Nanobody variants against an ABM domain-containing protein

Target, an ABM domain-containing protein: MVFVNLQLRIKKGLESEFIEELNVLLKETRAYEGCHAVYFIQNQDDPSNLEFCSKWDSRQHYENYLQWRIDSGILEDVSNRYGDGDPVWRYFDLVSEF

Starting nanobody, numbered sequentially along the chain: QVQLQESGGGLVQAGGSLRLSCAASGYTYVIYEMGWYRQAPGKEREFVAAIKLLGSTKYADSVKGRFTISRDNAKNTVYLQMNSLKPEDTAVYYCAASGDYEAYSLYWGQGTQVTVSS

The predicted pose of the binder on its target:
């Protein structure tokens, strides 16, 4: 099991439009094989910083999903329209749950 | 397994240009960063340039302004446009790729010789 964090910076003034578009796409993400949860979150102190936190069966399950988005061209298209900098992917093991 | 195939090396006069290519194949995971390193005889392998999945770039100071890295994600191919070449740029150029965003681990190509003559 893996927790995936994707950190984004979004062009100032386009955050609400980005959220609307991604909310449609994230339904497909949540339904993808191996996905257990998706949290789409926004930094309260810096609204141009948005992130996904998601839980998957394995890193390979997530990277199968990510490759599908790359192959379709959606990842590049959304990044070109909304992105303000390079995304950062980080992968975590669950250490403890309380 | 990732396989990296370089091309475009050769002999060129000082002031000239070359374009290196490197295609990735045989991978079953995402390639977050691709780049170039070089090694001159008797010297350590040194960083030249890197590009991340969505276009962020880094360059060594010695090549900044002369070399341009680019990437075609549909082909999983990285390019190095080398302009204003100097004899000091003579080296074997190695393609590198990483399956992690911070590039903690690298896969390597076999290298391509670039020779810049006076």
């Amino acid at each position: 099991m893996v927790f995936v964090n994707l950190q984004l910076r979004i062009k100032k003034g386009l955050e609400s439009e980005f959220i609307e578009e991604l909310n449609v796409l994230l339904k497909e993400t949540r339904a993808y094989e191996g996905c257990h949860a998706v949290y789409f979150i926004q930094n309260q102190d810096d609204p141009s910083n948005l992130e996904f936190c998601s839980k998957w069966d394995s890193r390979q399950h997530y990277e199968n999903y990510l490759q599908w988005r790359i192959d379709s061209g959606i990842l590049e298209d959304v990044s070109n329209r909304y992105g303000d900098g390079d995304p950062v992917w980080r992968y975590f093991d669950l250490v403890s749950e309380f | 397994q990732v396989q990296l195939q370089e091309s475009g090396g050769g002999l060129v006069q000082a002031g000239g240009s070359l374009r290196l290519s490197c295609a990735a194949s045989g991978y079953t995971y995402v390639i977050y960063e691709m780049g170039w390193y070089r090694q001159a005889p008797g010297k350590e392998r040194e960083f030249v340039a890197a590009i991340k999945l969505l276009g962020s770039t880094k360059y060594a100071d010695s090549v900044k302004g002369r070399f341009t890295i680019s990437r075609d994600n549909a082909k999983n191919t990285v390019y190095l446009q080398m302009n204003s070449l100097k004899p000091e740029d003579t080296a074997v150029y190695y393609c590198a790729a990483s399956g992690d965003y911070e590039a903690y681990s690298l896969y390597w190509g076999q290298g391509t010789q670039v020779t810049v003559s006076s």

All structures and binding outcomes here were predicted computationally, and none was measured.

1. Tyr29Asn, Val30Ile and Met34Asp in the binder's CDR1 together improved predicted binding. Ile30 kept valine's packing against target Glu63 and Leu66 and also reached Gln67. Binder position 29 remained peripheral and position 34 made no steady contact, while contacts with target Glu76 and Ser79 were lost elsewhere. The longer isoleucine may have covered the helix better, but its effect was not isolated. This variant became the parent.

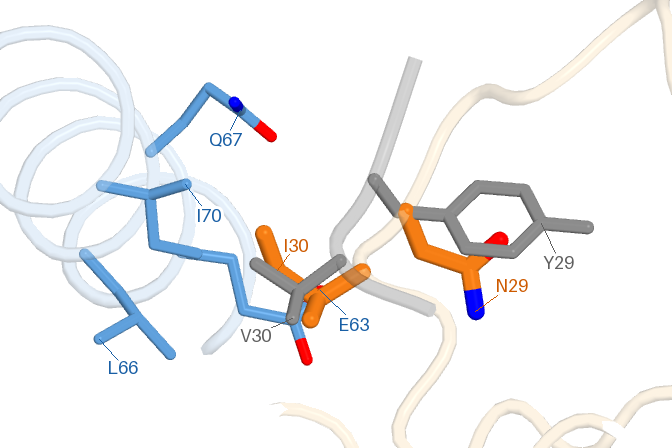
Val30Ile and Tyr29Asn near target Glu63, Leu66 and Gln67, with old side chains gray, new ones orange and target residues blue. Dashes in these pictures mark polar contacts in a single prediction; only those that persist from model to model count as bonds in the text.

2. Introducing Thr28Ser, Ile30Ala and Glu102Gly sharply lowered predicted affinity, leaving no reliable bound model. In the parent, Thr28 grazed target Gln60, Ile30 lay against the helix, and Glu102 formed a salt bridge with target Arg90. All three side chains shrank, plausibly removing too much contact at once.

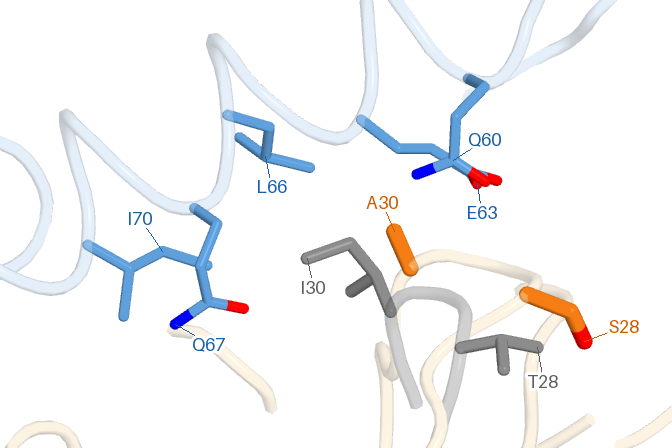
Ile30Ala and Thr28Ser beside target Gln60, Glu63, Leu66 and Gln67.

3. With Tyr32Ile, Ser56Gln and Tyr101Ile, the modelled complex weakened greatly, and its geometry became uncertain. The parent's Tyr32 hydrogen-bonded to target Glu63 and Tyr91, its Ser56 to target Asp86, and its Tyr101 to the target backbone at Pro87. Both tyrosines also touched target Trp89. Isoleucine offers neither their rings nor their hydroxyls, a likely part of the loss.

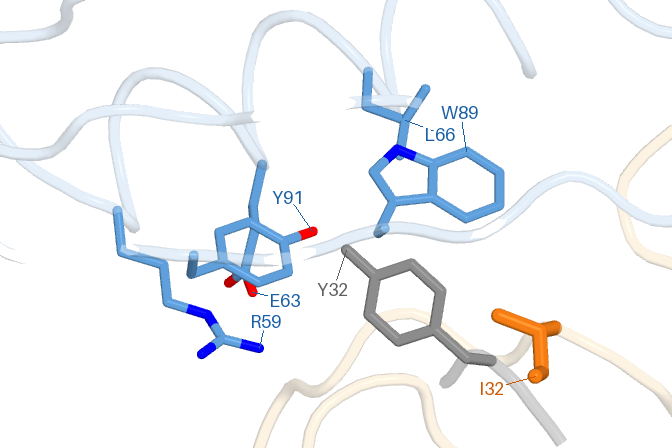
Tyr32Ile among target Glu63, Leu66, Trp89 and Tyr91.

4. Tyr32Thr, Leu54Tyr and Glu102Asn severely impaired predicted binding, and the binder could not be placed with confidence. Threonine was probably too short to bridge target Glu63 and Tyr91. The variant also replaced the leucine lying against target Leu75 and Pro87 and removed the charge paired with target Arg90.

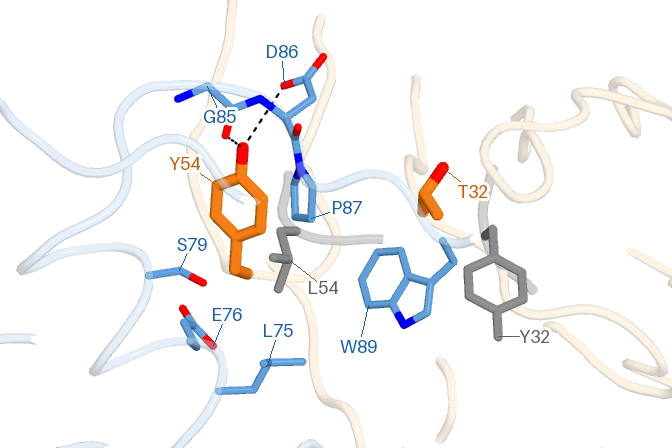
Leu54Tyr and Tyr32Thr with target Leu75, Asp86, Pro87 and Trp89.

5. Introducing Leu54Ala into CDR2 lowered predicted affinity. Leucine had touched target Leu75 and Pro87, whereas alanine reached only Pro87. Binder Leu53 picked up the Leu75 contact without making up the difference, suggesting that this nonpolar patch needed more bulk at position 54.

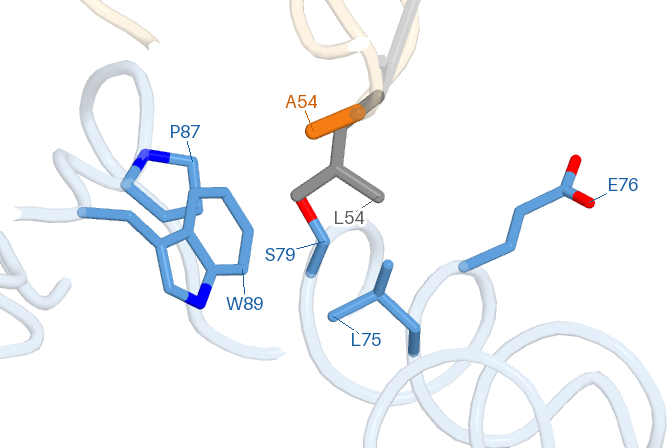
Leu54Ala beside target Leu75, Pro87 and Trp89.

6. Owing to Leu54Ile, Asp100Ala and Glu102Lys, the computed complex weakened greatly and had no dependable arrangement. The parent's Asp100 had only brushed target Arg59. Lysine could have turned attraction to target Arg90 into repulsion, and the beta-branched isoleucine may have fitted target Leu75 and Pro87 poorly.

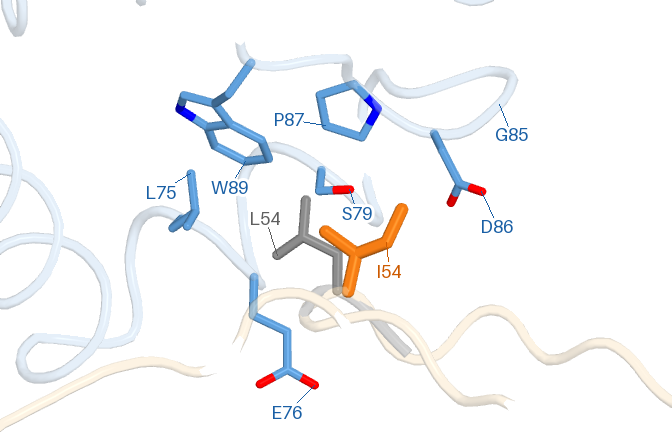
Leu54Ile laid onto the parent's pose, near target Leu75, Pro87 and Trp89.

7. Thr28Ser, Ile30Val and Tyr32Ile strongly impaired predicted binding, with no trustworthy pose to inspect. Valine had already been accommodated at binder position 30 in the starting design, and Thr28 made only marginal contact. Suspicion therefore fell mainly on losing Tyr32 and its hydrogen bonds to target Glu63 and Tyr91.

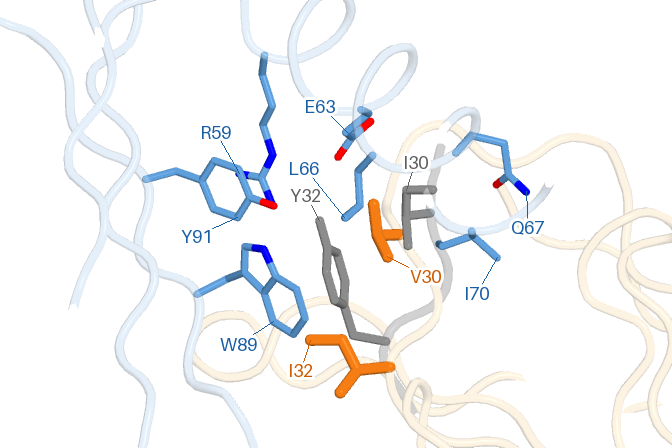
Ile30Val and Tyr32Ile with target Glu63, Leu66, Trp89 and Tyr91.

8. Introducing Tyr104Leu into CDR3 kept predicted affinity about the same. Neither side chain contacted the target steadily. The salt bridge from binder Glu102 to target Arg90 disappeared, which suggested that it was dispensable here. The parent was retained.

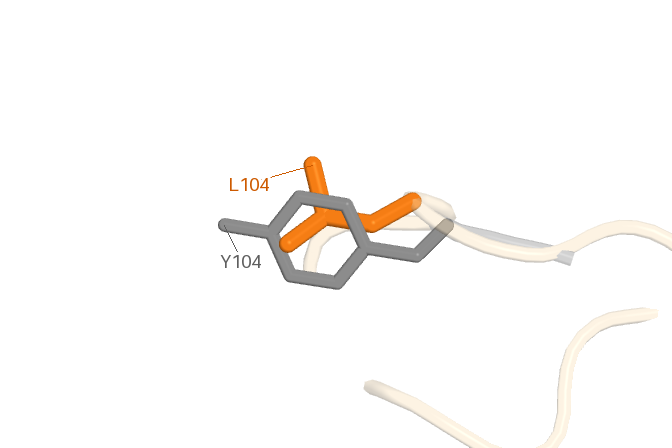
Tyr104Leu, with no target residue near enough to draw.

9. With Leu54Phe, Gly99Gln and Tyr104Leu, the modelled complex strengthened. Phe54 kept target Leu75 and exchanged Pro87 for Ile70 and Glu76, while Gln99 preserved glycine's backbone hydrogen bond to target Arg59. Binder Asn29 and the Ser56 backbone gained hydrogen bonds to target Glu63 and Asp86, respectively. Binder Tyr32 lost target Leu66, and the Glu102 salt bridge opened. Since Tyr104Leu alone had been neutral, the broad phenyl ring was a plausible contributor, though it was not separated from Gly99Gln. This variant became the parent.

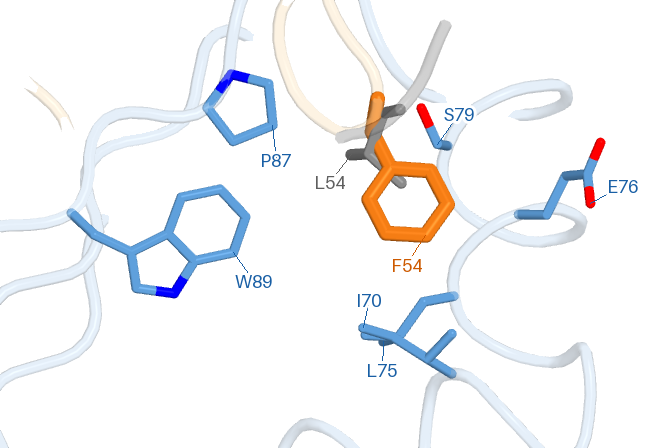
Leu54Phe among target Ile70, Leu75, Glu76 and Pro87.

10. Tyr32Trp, Phe54Tyr and Tyr101Phe impaired predicted binding. Trp32 and Phe101 each retained only target Trp89, losing the tyrosines' hydrogen bonds. Tyr54 left target Ile70 and Glu76 and bonded to Asp86, which lost both bonds to binder Ser56. Aromatic character alone apparently could not preserve the polar network.

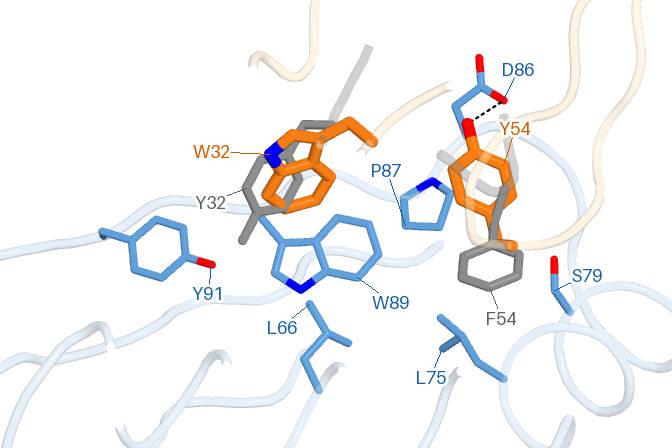
Phe54Tyr and Tyr32Trp with target Leu75, Asp86, Trp89 and Tyr91.

11. Introducing Glu33Asn left predicted affinity essentially unchanged. Neither residue engaged the target steadily, and the hydrogen bond from binder Asn29 to target Glu63 vanished at no evident cost. The substitution was not carried forward.

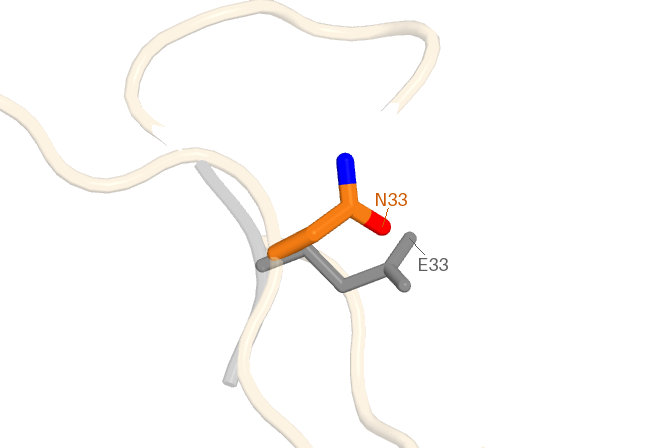
Glu33Asn, with no target residue within drawing range.

12. Owing to Tyr32His, Phe54Tyr and Ser56Thr, the computed complex weakened greatly. His32 kept target Trp89 and Tyr91 but lost the bond to Glu63, perhaps for lack of reach. Tyr54 held only target Leu75, while Thr56 still bonded to target Asp86. The return of the binder's Glu102 salt bridge did not compensate.

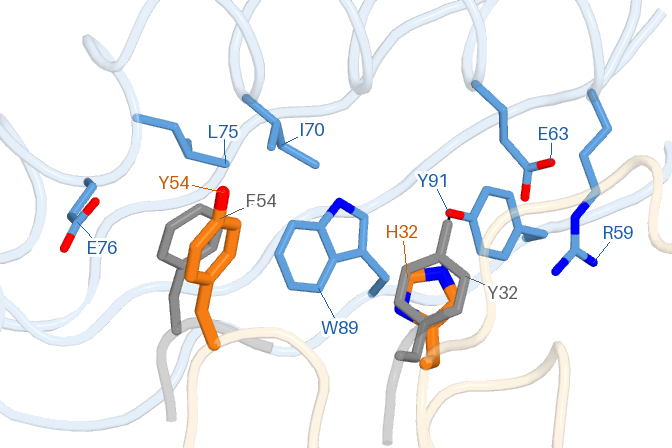
Phe54Tyr and Tyr32His with target Glu63, Leu75, Trp89 and Tyr91.

13. Thr28Ser, Ile30Thr and Tyr32Val severely impaired predicted binding, and no credible complex emerged. The parent's Thr28 bonded to target Gln60 through its backbone, which serine could also supply. Likelier causes were polar Thr30 replacing the isoleucine against target Leu66, and Val32 lacking both ring and hydroxyl.

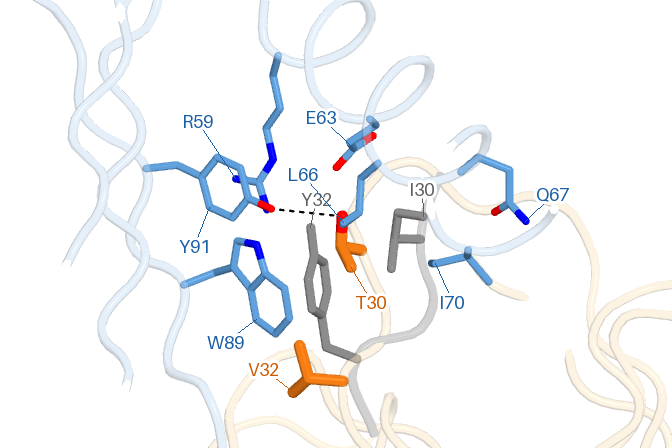
Ile30Thr and Tyr32Val near target Glu63, Leu66, Gln67 and Tyr91.

14. Introducing Asn29Gly, Tyr32Pro and Ser56Arg greatly lowered predicted affinity and left the pose unresolved. The first two removed side chains bonded to target Glu63 and may have distorted CDR1. Arginine complemented target Asp86 in charge but was possibly too large for serine's place.

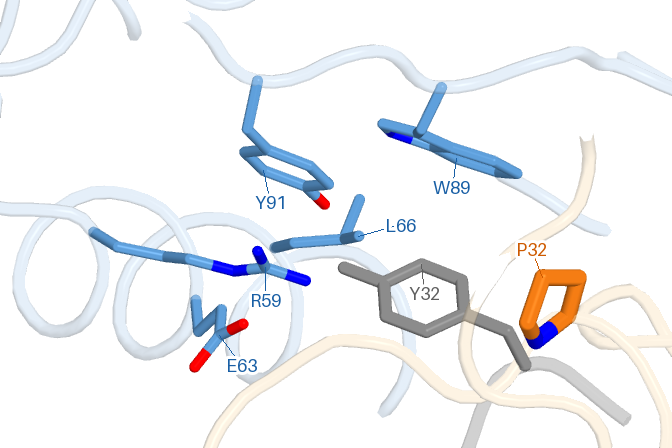
Tyr32Pro among target Glu63, Trp89 and Tyr91.

15. With Ser56Asp alone, the modelled complex weakened sharply. The backbone hydrogen bond to target Asp86 survived, but a hydroxyl that had bonded to this carboxylate gave way to a second negative charge close by. Repulsion was the likely cause, accompanied by binder Phe54 shifting from target Ile70 and Glu76 toward Pro87.

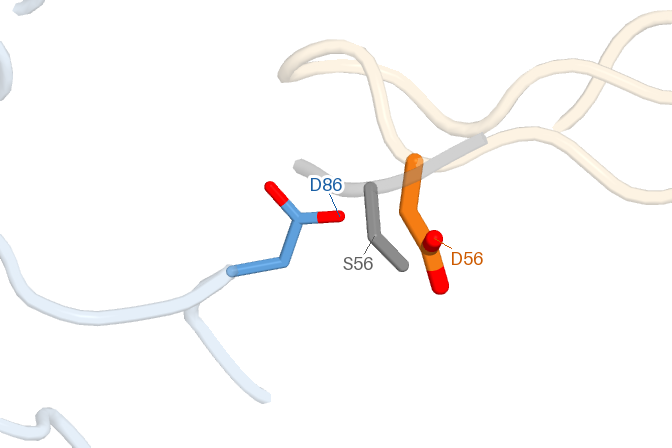
Ser56Asp beside target Asp86.

16. Leu53Arg impaired predicted binding. Leucine had rested against target Trp89, whereas arginine only skimmed target Ile70. Binder Phe54 gained target Pro87 and Trp89 and lost Glu76. A charged side chain seemed poorly suited to this hydrophobic surface.

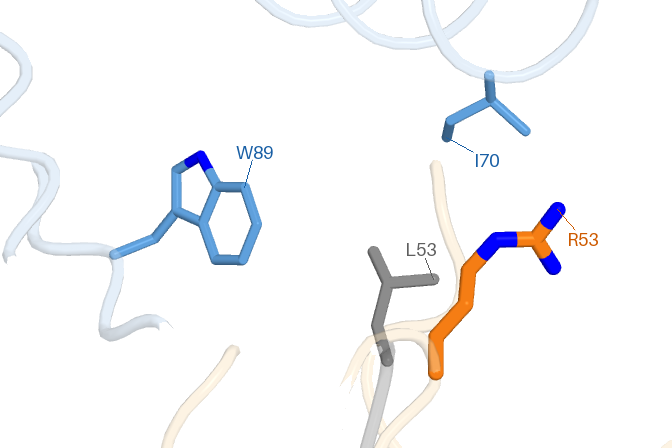
Leu53Arg near target Ile70 and Trp89.

17. Introducing Asp100Asn into CDR3 raised predicted affinity. Both residues only grazed target Arg59, so local contacts did not explain the gain. A salt bridge appeared between binder Lys52 and target Asp86, possibly an indirect effect of removing the negative charge. This variant became the parent.

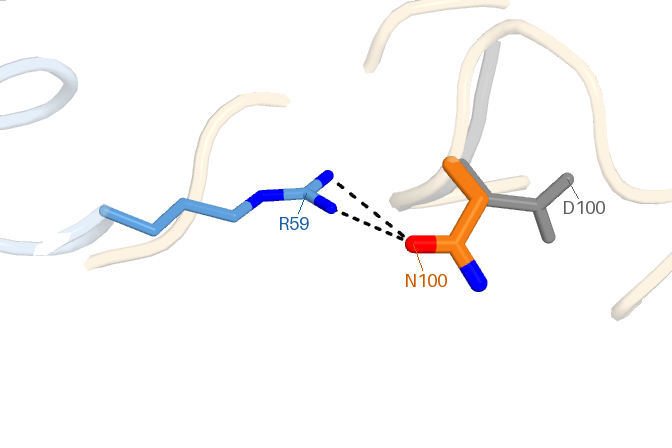
Asp100Asn beside target Arg59.

18. Owing to Lys52His, Leu53Phe and Phe54Tyr, the computed complex weakened greatly. His52 lost the salt bridge to target Asp86, and Tyr54 left the helical patch to bond with that aspartate. The backbone hydrogen bonds from binder Ser56 and Gln99 also disappeared. Phe53 added target Leu66 and Leu75 to its contacts, but the extra packing apparently could not offset these losses.

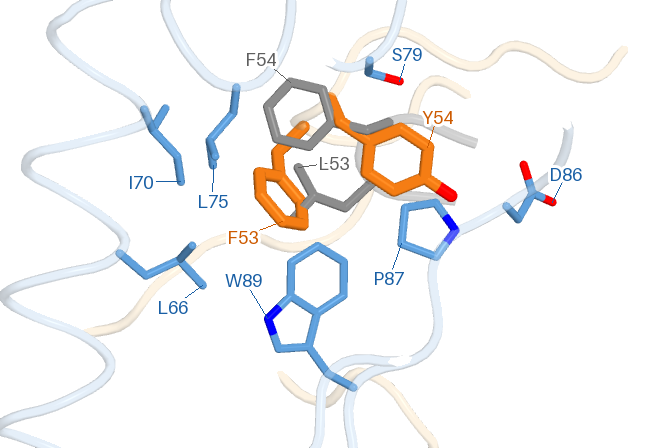
Phe54Tyr and Leu53Phe with target Ile70, Leu75, Asp86 and Trp89.

The best design was variant 17, with far better predicted binding than the start and a confidently modelled interface. It carried Tyr29Asn, Val30Ile, Met34Asp, Leu54Phe, Gly99Gln, Asp100Asn and Tyr104Leu.

Final sequence: QVQLQESGGGLVQAGGSLRLSCAASGYTNIIYEDGWYRQAPGKEREFVAAIKLFGSTKYADSVKGRFTISRDNAKNTVYLQMNSLKPEDTAVYYCAASQNYEALSLYWGQGTQVTVSS

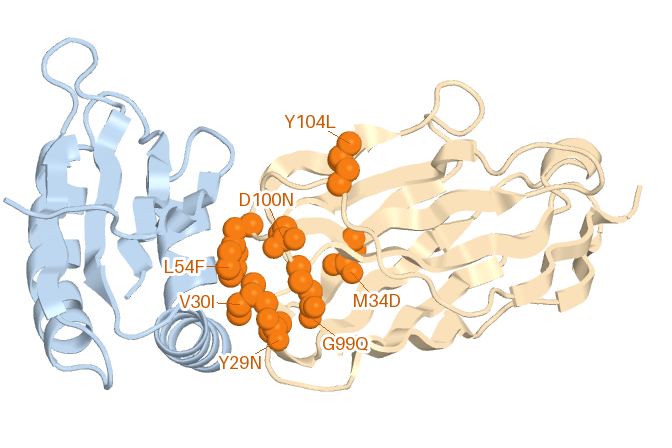
The final complex, with the target pale blue, the binder pale orange and side chains that differ from the start as orange spheres.

The predictions favored two binder tyrosines around target Trp89: Tyr32, bonding to target Glu63 and Tyr91, and Tyr101, bonding to the target's Pro87 backbone. Every variant replacing either fared worse, although always alongside other substitutions. They also favored substantial nonpolar side chains against the target's helices, with Ile30 on target Leu66 and its neighbours, Leu53 between target Ile70 and Trp89, and Phe54 over target Ile70 and Leu75. Target Asp86 was best met by the small hydroxyl of binder Ser56 and the positive charge of Lys52, and neutral asparagine was preferred to aspartate at binder position 100. Binder positions 33 and 104 tolerated the substitutions tried.

In these models, the clearest things to avoid in the binder were a negative charge at 56, arginine at 53 and truncation to alanine at 54. Tyrosine at 54 was also suspect, though never tested alone.